The target is a cytoplasmic protein from Caulobacterales. Its site is formed mainly by two helices and their neighbouring loops, where hydrophobic side chains lie among charged ones.

Target sequence: MTTPAWTVRSLKTALGDGFSDAMTARVVEGADPILLVTMHDHGDLEIYVSVSDQQIAASTLLWPVDEQKDRHAFNEFLLKAQKLVPLSNFGISAVGDRDYYELFGELATTSSLDDILIELRALAENAIEAASDLRSSFTPAA

Starting binder, an 81-residue miniprotein: QPRYSIFLYVMRRLLRQFSGNDELREIYDEFAEAAEDDDDDYIDELLDLLDEFFDAIEDEGYDFSDLHDFLRDRLAKMRFV

Structure prediction before any mutation:
Amino acid sequence: MTTPAWTVRSLKTALGDGFSDAMTARVVEGADPILLVTMHDHGDLEIYVSVSDQQIAASTLLWPVDEQKDRHAFNEFLLKAQKLVPLSNFGISAVGDRDYYELFGELATTSSLDDILIELRALAENAIEAASDLRSSFTPAA
Amino acid sequence: QPRYSIFLYVMRRLLRQFSGNDELREIYDEFAEAAEDDDDDYIDELLDLLDEFFDAIEDEGYDFSDLHDFLRDRLAKMRFV
Repeated sequence: MTTPAWTVRSLKTALGDGFSDAMTARVVEGADPILLVTMHDHGDLEIYVSVSDQQIAASTLLWPVDEQKDRHAFNEFLLKAQKLVPLSNFGISAVGDRDYYELFGELATTSSLDDILIELRALAENAIEAASDLRSSFTPAA
Repeated sequence: QPRYSIFLYVMRRLLRQFSGNDELREIYDEFAEAAEDDDDDYIDELLDLLDEFFDAIEDEGYDFSDLHDFLRDRLAKMRFV
């Protein structure tokens, strides 16, 4: 038995079918549509989900890179430490003319809905903790 | 203290991986208590506790020496400010 490959629209339908209290999703149209998932149990954190022929990718923005004054050391720390954060990786994504730290995860296009839900919840929890604990960690002391 | 938050973050993450290890939890609690003060007099104690923590991780059969070296170097450099 094979799980059909997901699309943003089939995932939207599946998430709406029984999970609407915990999260809601809408399709953001474009040349490559994406799914915007709002995690209501996690402070309405927004997760952007894309589906390509290679993977499902889920990403949430953390804070602008330009807030980090010692960014070379901080980036090295993130690269060395990120394997301690299950089902999540640190990255940098451009939004307009600014770079943001992001937390992201990647799944096979045939992943079960349960695996997708696990990823979305892990990403939300890990993003909140990273913002709480790491955002100010490398700023110069006053 | 914000400058110590990366050490606490890493230790808490490792405590989750080794949740039954009371020695790691005790070392973390001592580190966290010493780290509450922004007094450079505690840096040698924090370095010793960091080393104890990663030694106990190694006793579990895991190698985090690259991360340990990075964190140790960062913490040691705080003495010279």

All structures here are computed, and so is every verdict on whether binding rises, falls or holds; nothing is measured. Mutations are always in the binder, and each step is compared with the parent, the best design up to that point.

## Step 1: positions 9 and 74

The mutations are p.Tyr9Lys and p.Arg74Asp. In helix 1, Tyr9 lies against target Val85, Glu129, Asp133 and Leu134; in helix 4, Arg74 pairs with target Asp70 and rests on Phe138. Predicted binding is greatly reduced, and no reliable complex emerges. Losing the ring and placing one acid opposite another could both contribute.

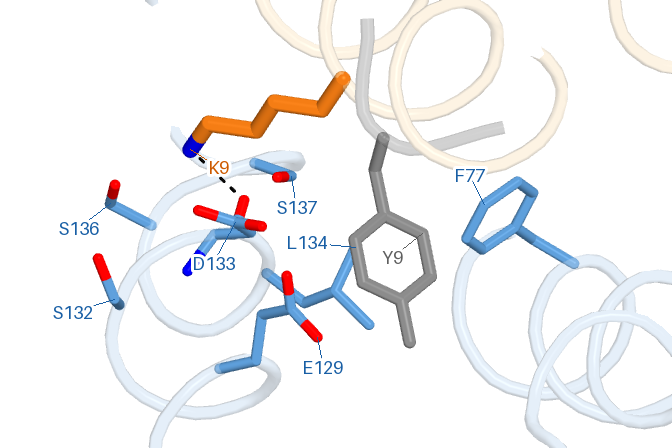
p.Tyr9Lys near target Glu129, Asp133 and Leu134, with the old side chain gray, the new one orange and target residues blue, as in all close-ups. Each close-up shows one of several predicted models, with close polar atoms joined by dashes; some don't hold up in repeat predictions, and the text doesn't count them.

## Step 2: positions 10, 67 and 70

This step combines p.Val10Ser, p.Leu67Gly and p.Phe70Trp. Val10 contacts target Phe77, Leu67 target Lys80, and Phe70 both of those plus Glu76. The result is a predicted loss. Trp70 adds target Ala73 and a hydrogen bond to Glu76, but Ser10 and Gly67 only graze the target, so lost packing may outweigh the additions.

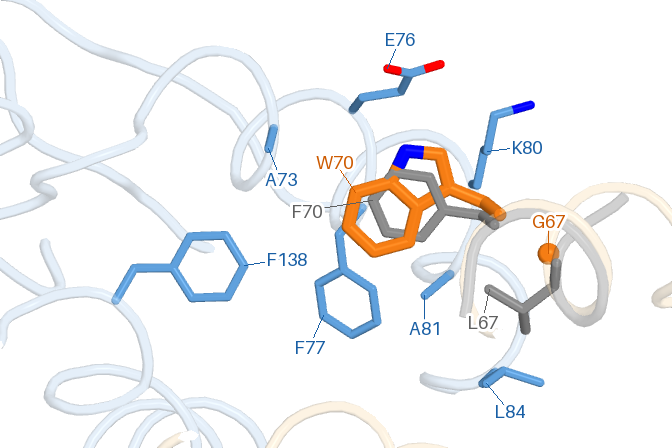
p.Phe70Trp and p.Leu67Gly beside target Glu76, Phe77 and Lys80.

## Step 3: positions 12, 64 and 70

Next come p.Arg12Tyr, p.Phe64Met and p.Phe70Ala. Arg12 forms a salt bridge with target Asp133, loop residue Phe64 leans on target Lys83 and Leu84, and Phe70 covers target Glu76, Phe77 and Lys80. The set is predicted to be highly deleterious. No placement is trustworthy, plausibly because a charge pair and a broad aromatic contact disappear together.

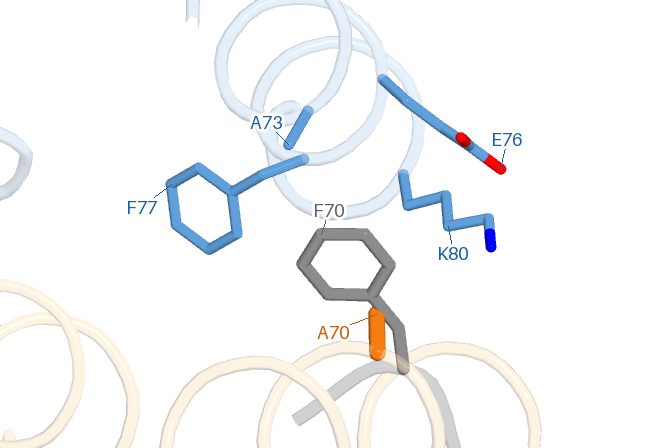
p.Phe70Ala opposite target Ala73, Glu76, Phe77 and Lys80.

## Step 4: positions 13, 16 and 71

Here the mutations are p.Arg13Ile, p.Arg16Lys and p.Leu71Tyr. Both arginines pair with target Glu129, and Arg13 also touches Leu84 and Val85 and hydrogen-bonds to Asn126. Leu71 meets target Phe77. The variant badly underperforms in silico. With no dependable complex to inspect, weaker charge pairing and crowding by Tyr71 remain guesses.

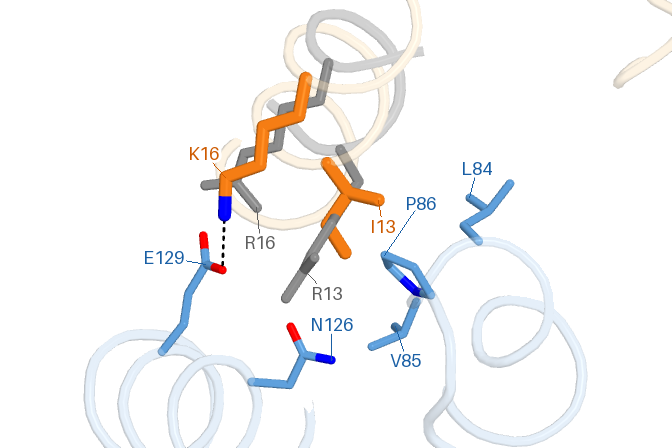
p.Arg13Ile and p.Arg16Lys near target Leu84, Val85, Asn126 and Glu129.

## Step 5: positions 14, 17 and 74

This variant carries p.Leu14Phe, p.Gln17Asn and p.Arg74Lys. Leu14 sits on target Leu84, which Gln17 just brushes, while Arg74 engages target Asp70 and Phe138. Predicted binding is reduced. Phe14 keeps its contact and Asn17 hydrogen-bonds to the Leu84 backbone, but Lys74 retains only Phe138. The shorter lysine's missing salt bridge may explain this, though binder Phe70 also leaves target Lys80.

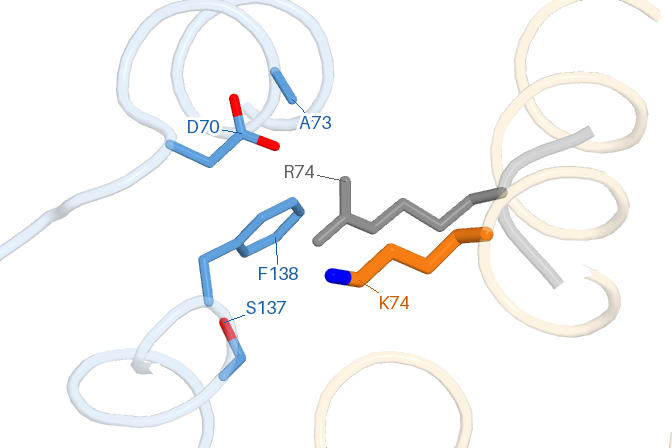
p.Arg74Lys beside target Asp70 and Phe138.

## Step 6: positions 2, 15 and 79

Of the residues changed by p.Pro2Ser, p.Leu15Ile and p.Arg79Lys, only Pro2 reaches the target, faintly, at Ser136 and Ser137. Predicted binding is essentially unchanged, and the parent stays. None of the new residues holds a contact, as fits peripheral positions. Binder Gln1 gains hydrogen bonds to target Ser136 without evident benefit.

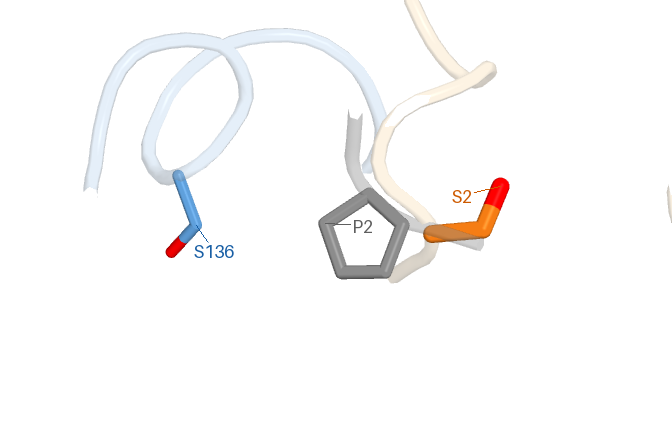
p.Pro2Ser near target Ser136.

## Step 7: positions 9 and 17

The pair p.Tyr9Trp and p.Gln17Lys alters the ring over target Val85, Glu129, Asp133 and Leu134, and a marginal contact with target Leu84. It is predicted to be neutral and is not retained. Trp9 trades Glu129 for target Phe77, while Lys17 makes no lasting contact. There appears to be room for the larger ring.

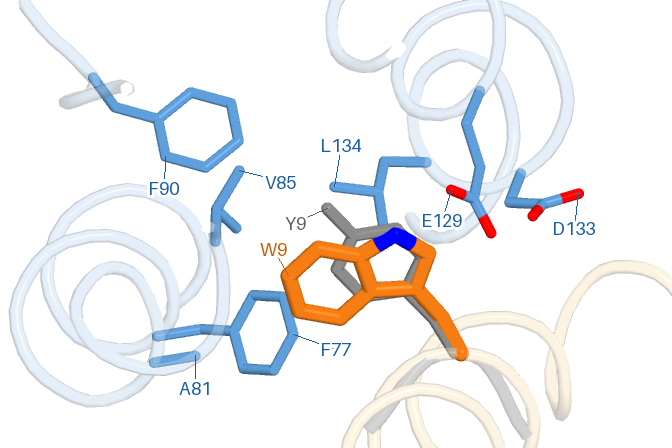
p.Tyr9Trp among target Phe77, Val85, Asp133 and Leu134.

## Step 8: positions 5, 16 and 70

Now p.Ser5Ala and p.Arg16Phe join p.Phe70Tyr. Ser5 skims target Asp133 and Ser137, Arg16 pairs with target Glu129, and Phe70 spans target Glu76, Phe77 and Lys80. The combination is predicted to be harmful. Ala5 settles against Ser137, and Tyr70 keeps the ring contacts while hydrogen-bonding to the target Ala73 backbone. Phe16 finds no partner, making the lost salt bridge a likely cause.

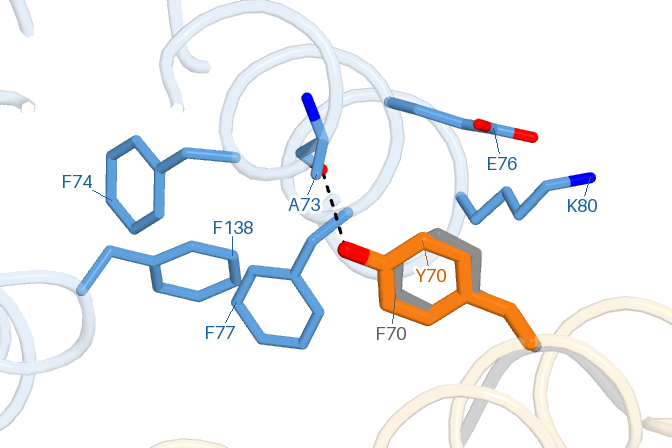
p.Phe70Tyr beside target Ala73, Glu76, Phe77 and Lys80.

## Step 9: positions 16, 71 and 74

With p.Arg16Asn, p.Leu71Lys and p.Arg74Phe, the residues replaced are those meeting target Glu129, Phe77, and Asp70 plus Phe138, respectively. A large predicted loss follows. Asn16 and Lys71 lose touch, Phe74 hardly reaches Phe138, and the binder shifts. Removing two salt bridges and a hydrophobic contact probably loosens both helices.

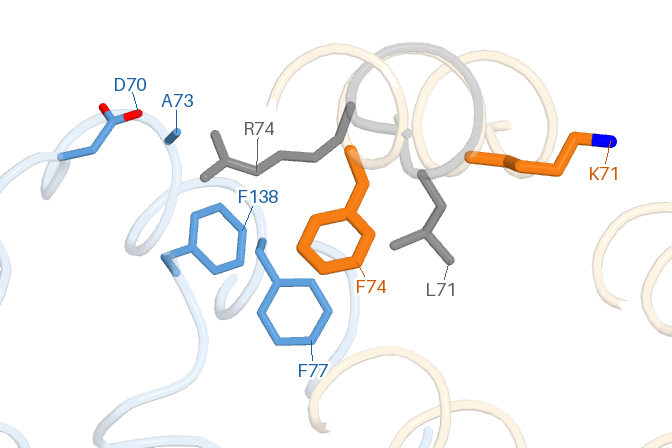
p.Arg74Phe and p.Leu71Lys near target Asp70, Phe77 and Phe138.

## Step 10: positions 9 and 67

The mutations p.Tyr9Arg and p.Leu67Phe change the ring on target Val85, Glu129, Asp133 and Leu134, and the leucine on target Lys80. Predicted binding is sharply reduced, with no credible complex. Together with step 1, this suggests that nearby acids do not make a cation a substitute for the ring, although neither step isolates position 9.

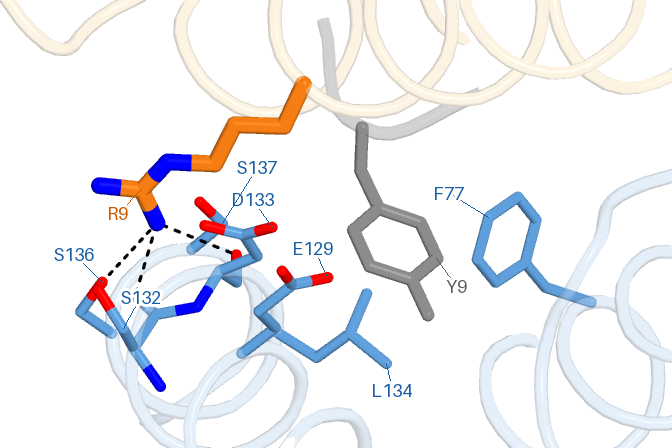
p.Tyr9Arg near target Glu129, Asp133 and Leu134.

## Step 11: positions 6 and 64

This step pairs p.Ile6Pro with p.Phe64Met. Ile6 contacts target Phe77 and Phe138, and Phe64 target Lys83 and Leu84. The variant outperforms in silico and becomes the parent. Pro6 keeps both phenylalanines and adds target Ser137, while Met64 holds Leu84. Compact proline may fit well this early in a helix, but the two effects cannot be separated.

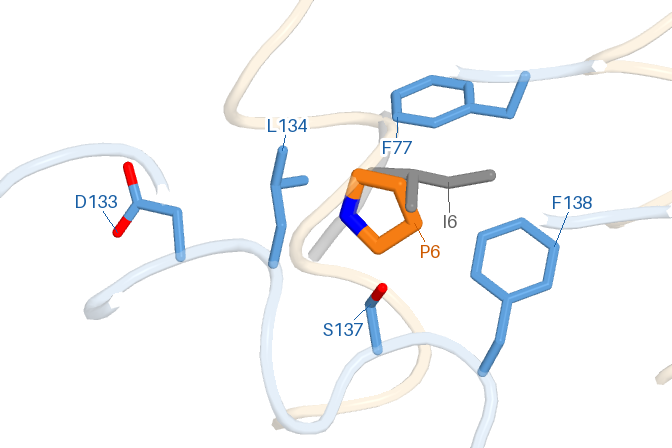
p.Ile6Pro against target Phe77, Ser137 and Phe138.

## Step 12: positions 17, 62 and 66

The changes are p.Gln17Arg, p.Tyr62Phe and p.Asp66Ser. Gln17 grazes target Leu84, loop residue Tyr62 has no stable contact, and Asp66 pairs with target Lys80. Predicted binding is improved, and all three carry forward. Phe62 now lies on Leu84, while Arg17 and Ser66 only brush target Lys83 and Lys80. Binder Leu67 and Phe70 gain target Phe77 and Phe138, respectively, though binder Tyr9 loses Val85. Added hydrophobic packing seems to outweigh the salt bridge.

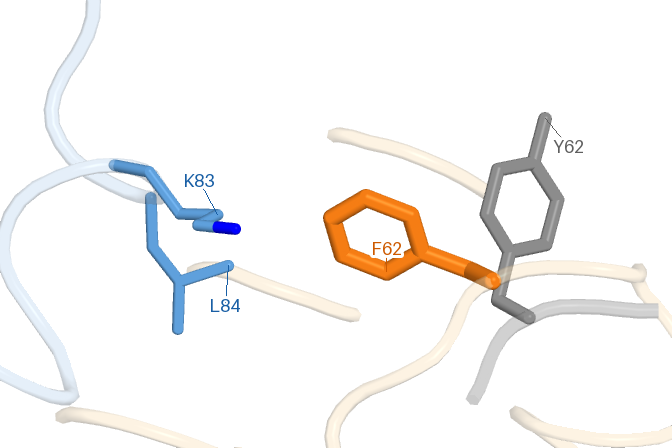
p.Tyr62Phe beside target Lys83 and Leu84.

## Step 13: positions 9, 13 and 14

Helix 1 receives p.Tyr9Trp, p.Arg13Leu and p.Leu14Ala. Tyr9 touches target Glu129, Asp133 and Leu134; Arg13 touches target Leu84, Val85, Asn126 and Glu129; Leu14 touches Leu84. This is a predicted gain, giving a new parent. Trp9 reaches target Phe77, Val85, Phe90, Asp133 and Leu134, Leu13 keeps Leu84 and Val85, and Ala14 recedes. Binder Asp63 gains a backbone hydrogen bond to target Lys83. Since tryptophan brought no net benefit in step 7, its smaller neighbours may now let it seat deeper.

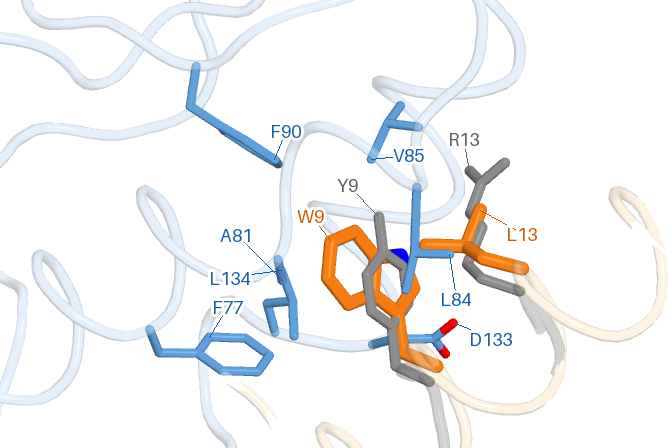
p.Tyr9Trp and p.Arg13Leu among target Phe77, Leu84, Val85, Phe90 and Leu134.

## Step 14: positions 1, 33 and 62

Here p.Gln1Ser and p.Glu33Ala affect residues without stable target contacts, and p.Phe62Leu replaces the ring on target Lys83 and Leu84. The set is predicted to be harmless, leaving the parent in place. Ser1 and Ala33 remain unengaged. Leu62 makes only slight contact, perhaps offset by a new hydrogen bond from binder Arg17 to the Lys83 backbone.

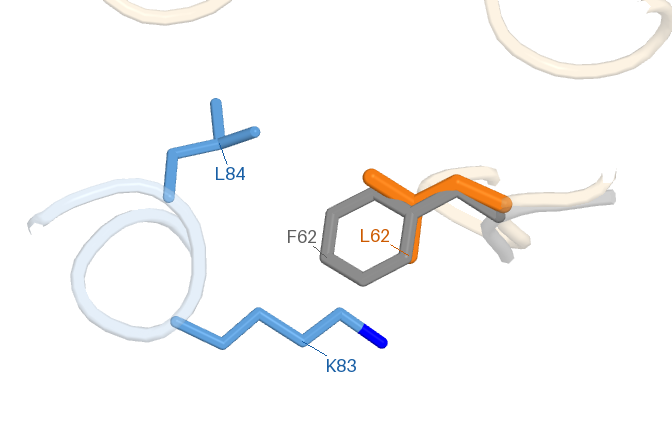
p.Phe62Leu beside target Lys83 and Leu84.

## Step 15: positions 10, 12 and 70

This step brings p.Val10Pro, p.Arg12Leu and p.Phe70Lys. Val10 meets target Phe77, Arg12 pairs with target Asp133, and Phe70 covers target Ala73, Glu76, Phe77, Lys80 and Phe138. Predicted binding is heavily reduced. Lys70 pairs with Glu76 but gives up Ala73 and Phe138, and Leu12 disengages. Pro10 still touches Phe77 but may distort helix 1, where binder Pro6, Trp9 and Leu13 all shed contacts.

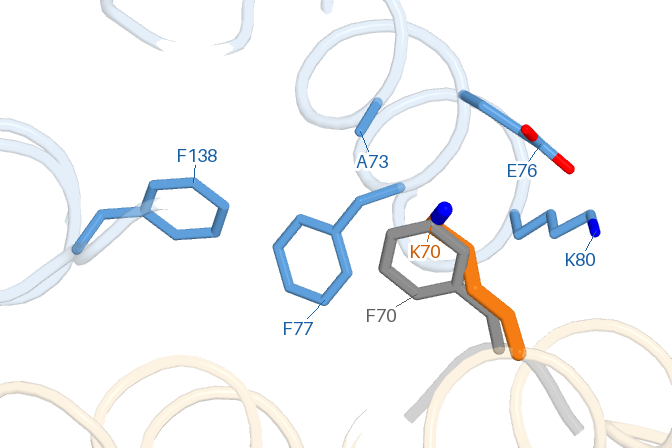
p.Phe70Lys near target Glu76, Phe77 and Lys80.

## Step 16: positions 6, 9 and 81

The mutations are p.Pro6Phe, p.Trp9Ile and p.Val81Leu. Pro6 rests on target Phe77, Ser137 and Phe138, Trp9 spans target Phe77, Val85, Phe90, Asp133 and Leu134, and Val81 skims target Ala141. The trio is predicted to be strongly deleterious. Phe6 keeps the same partners and Leu81 packs against target Ala141 and Ala142, but Ile9 retains only Asp133 and Leu134, and binder Arg12 loses its salt bridge. Isoleucine probably underfills the space.

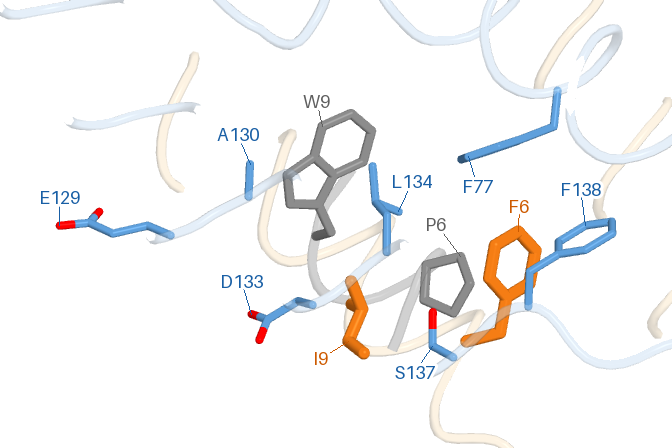
p.Trp9Ile and p.Pro6Phe near target Phe77, Asp133, Leu134 and Phe138.

## The resulting design

The best design comes from step 13 and accumulates the mutations of steps 11, 12 and 13. Its predicted binding is greatly improved over the start, with a confidently modelled interface.

Final binder: QPRYSPFLWVMRLALRRFSGNDELREIYDEFAEAAEDDDDDYIDELLDLLDEFFDAIEDEGFDMSSLHDFLRDRLAKMRFV

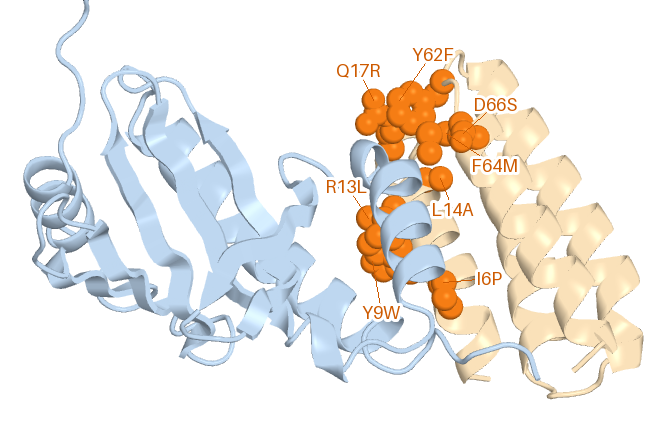
The final complex, target pale blue and binder pale orange, with side chains that differ from the start as orange spheres.

Because mutations came in groups, individual preferences are inferences. The predictions favor a hydrophobic centre around target Phe77: a large aromatic at binder position 9, another at 70, compact Pro6, and aliphatic Val10, Leu67 and Leu71. Target Leu84 suits nonpolar cover from binder Leu13, Met64 and Phe62, with leucine tolerated at 62.

At the rim, the predictions favor binder arginines at 12, 16 and 74, facing target Asp133, Glu129 and Asp70, whereas the salt bridges of binder Arg13 and Asp66 appear expendable. They argue against charged or smaller residues at 9 and 70, stripping side chains from 10 and 67, proline at 10, and trading the rim arginines away, even for lysine.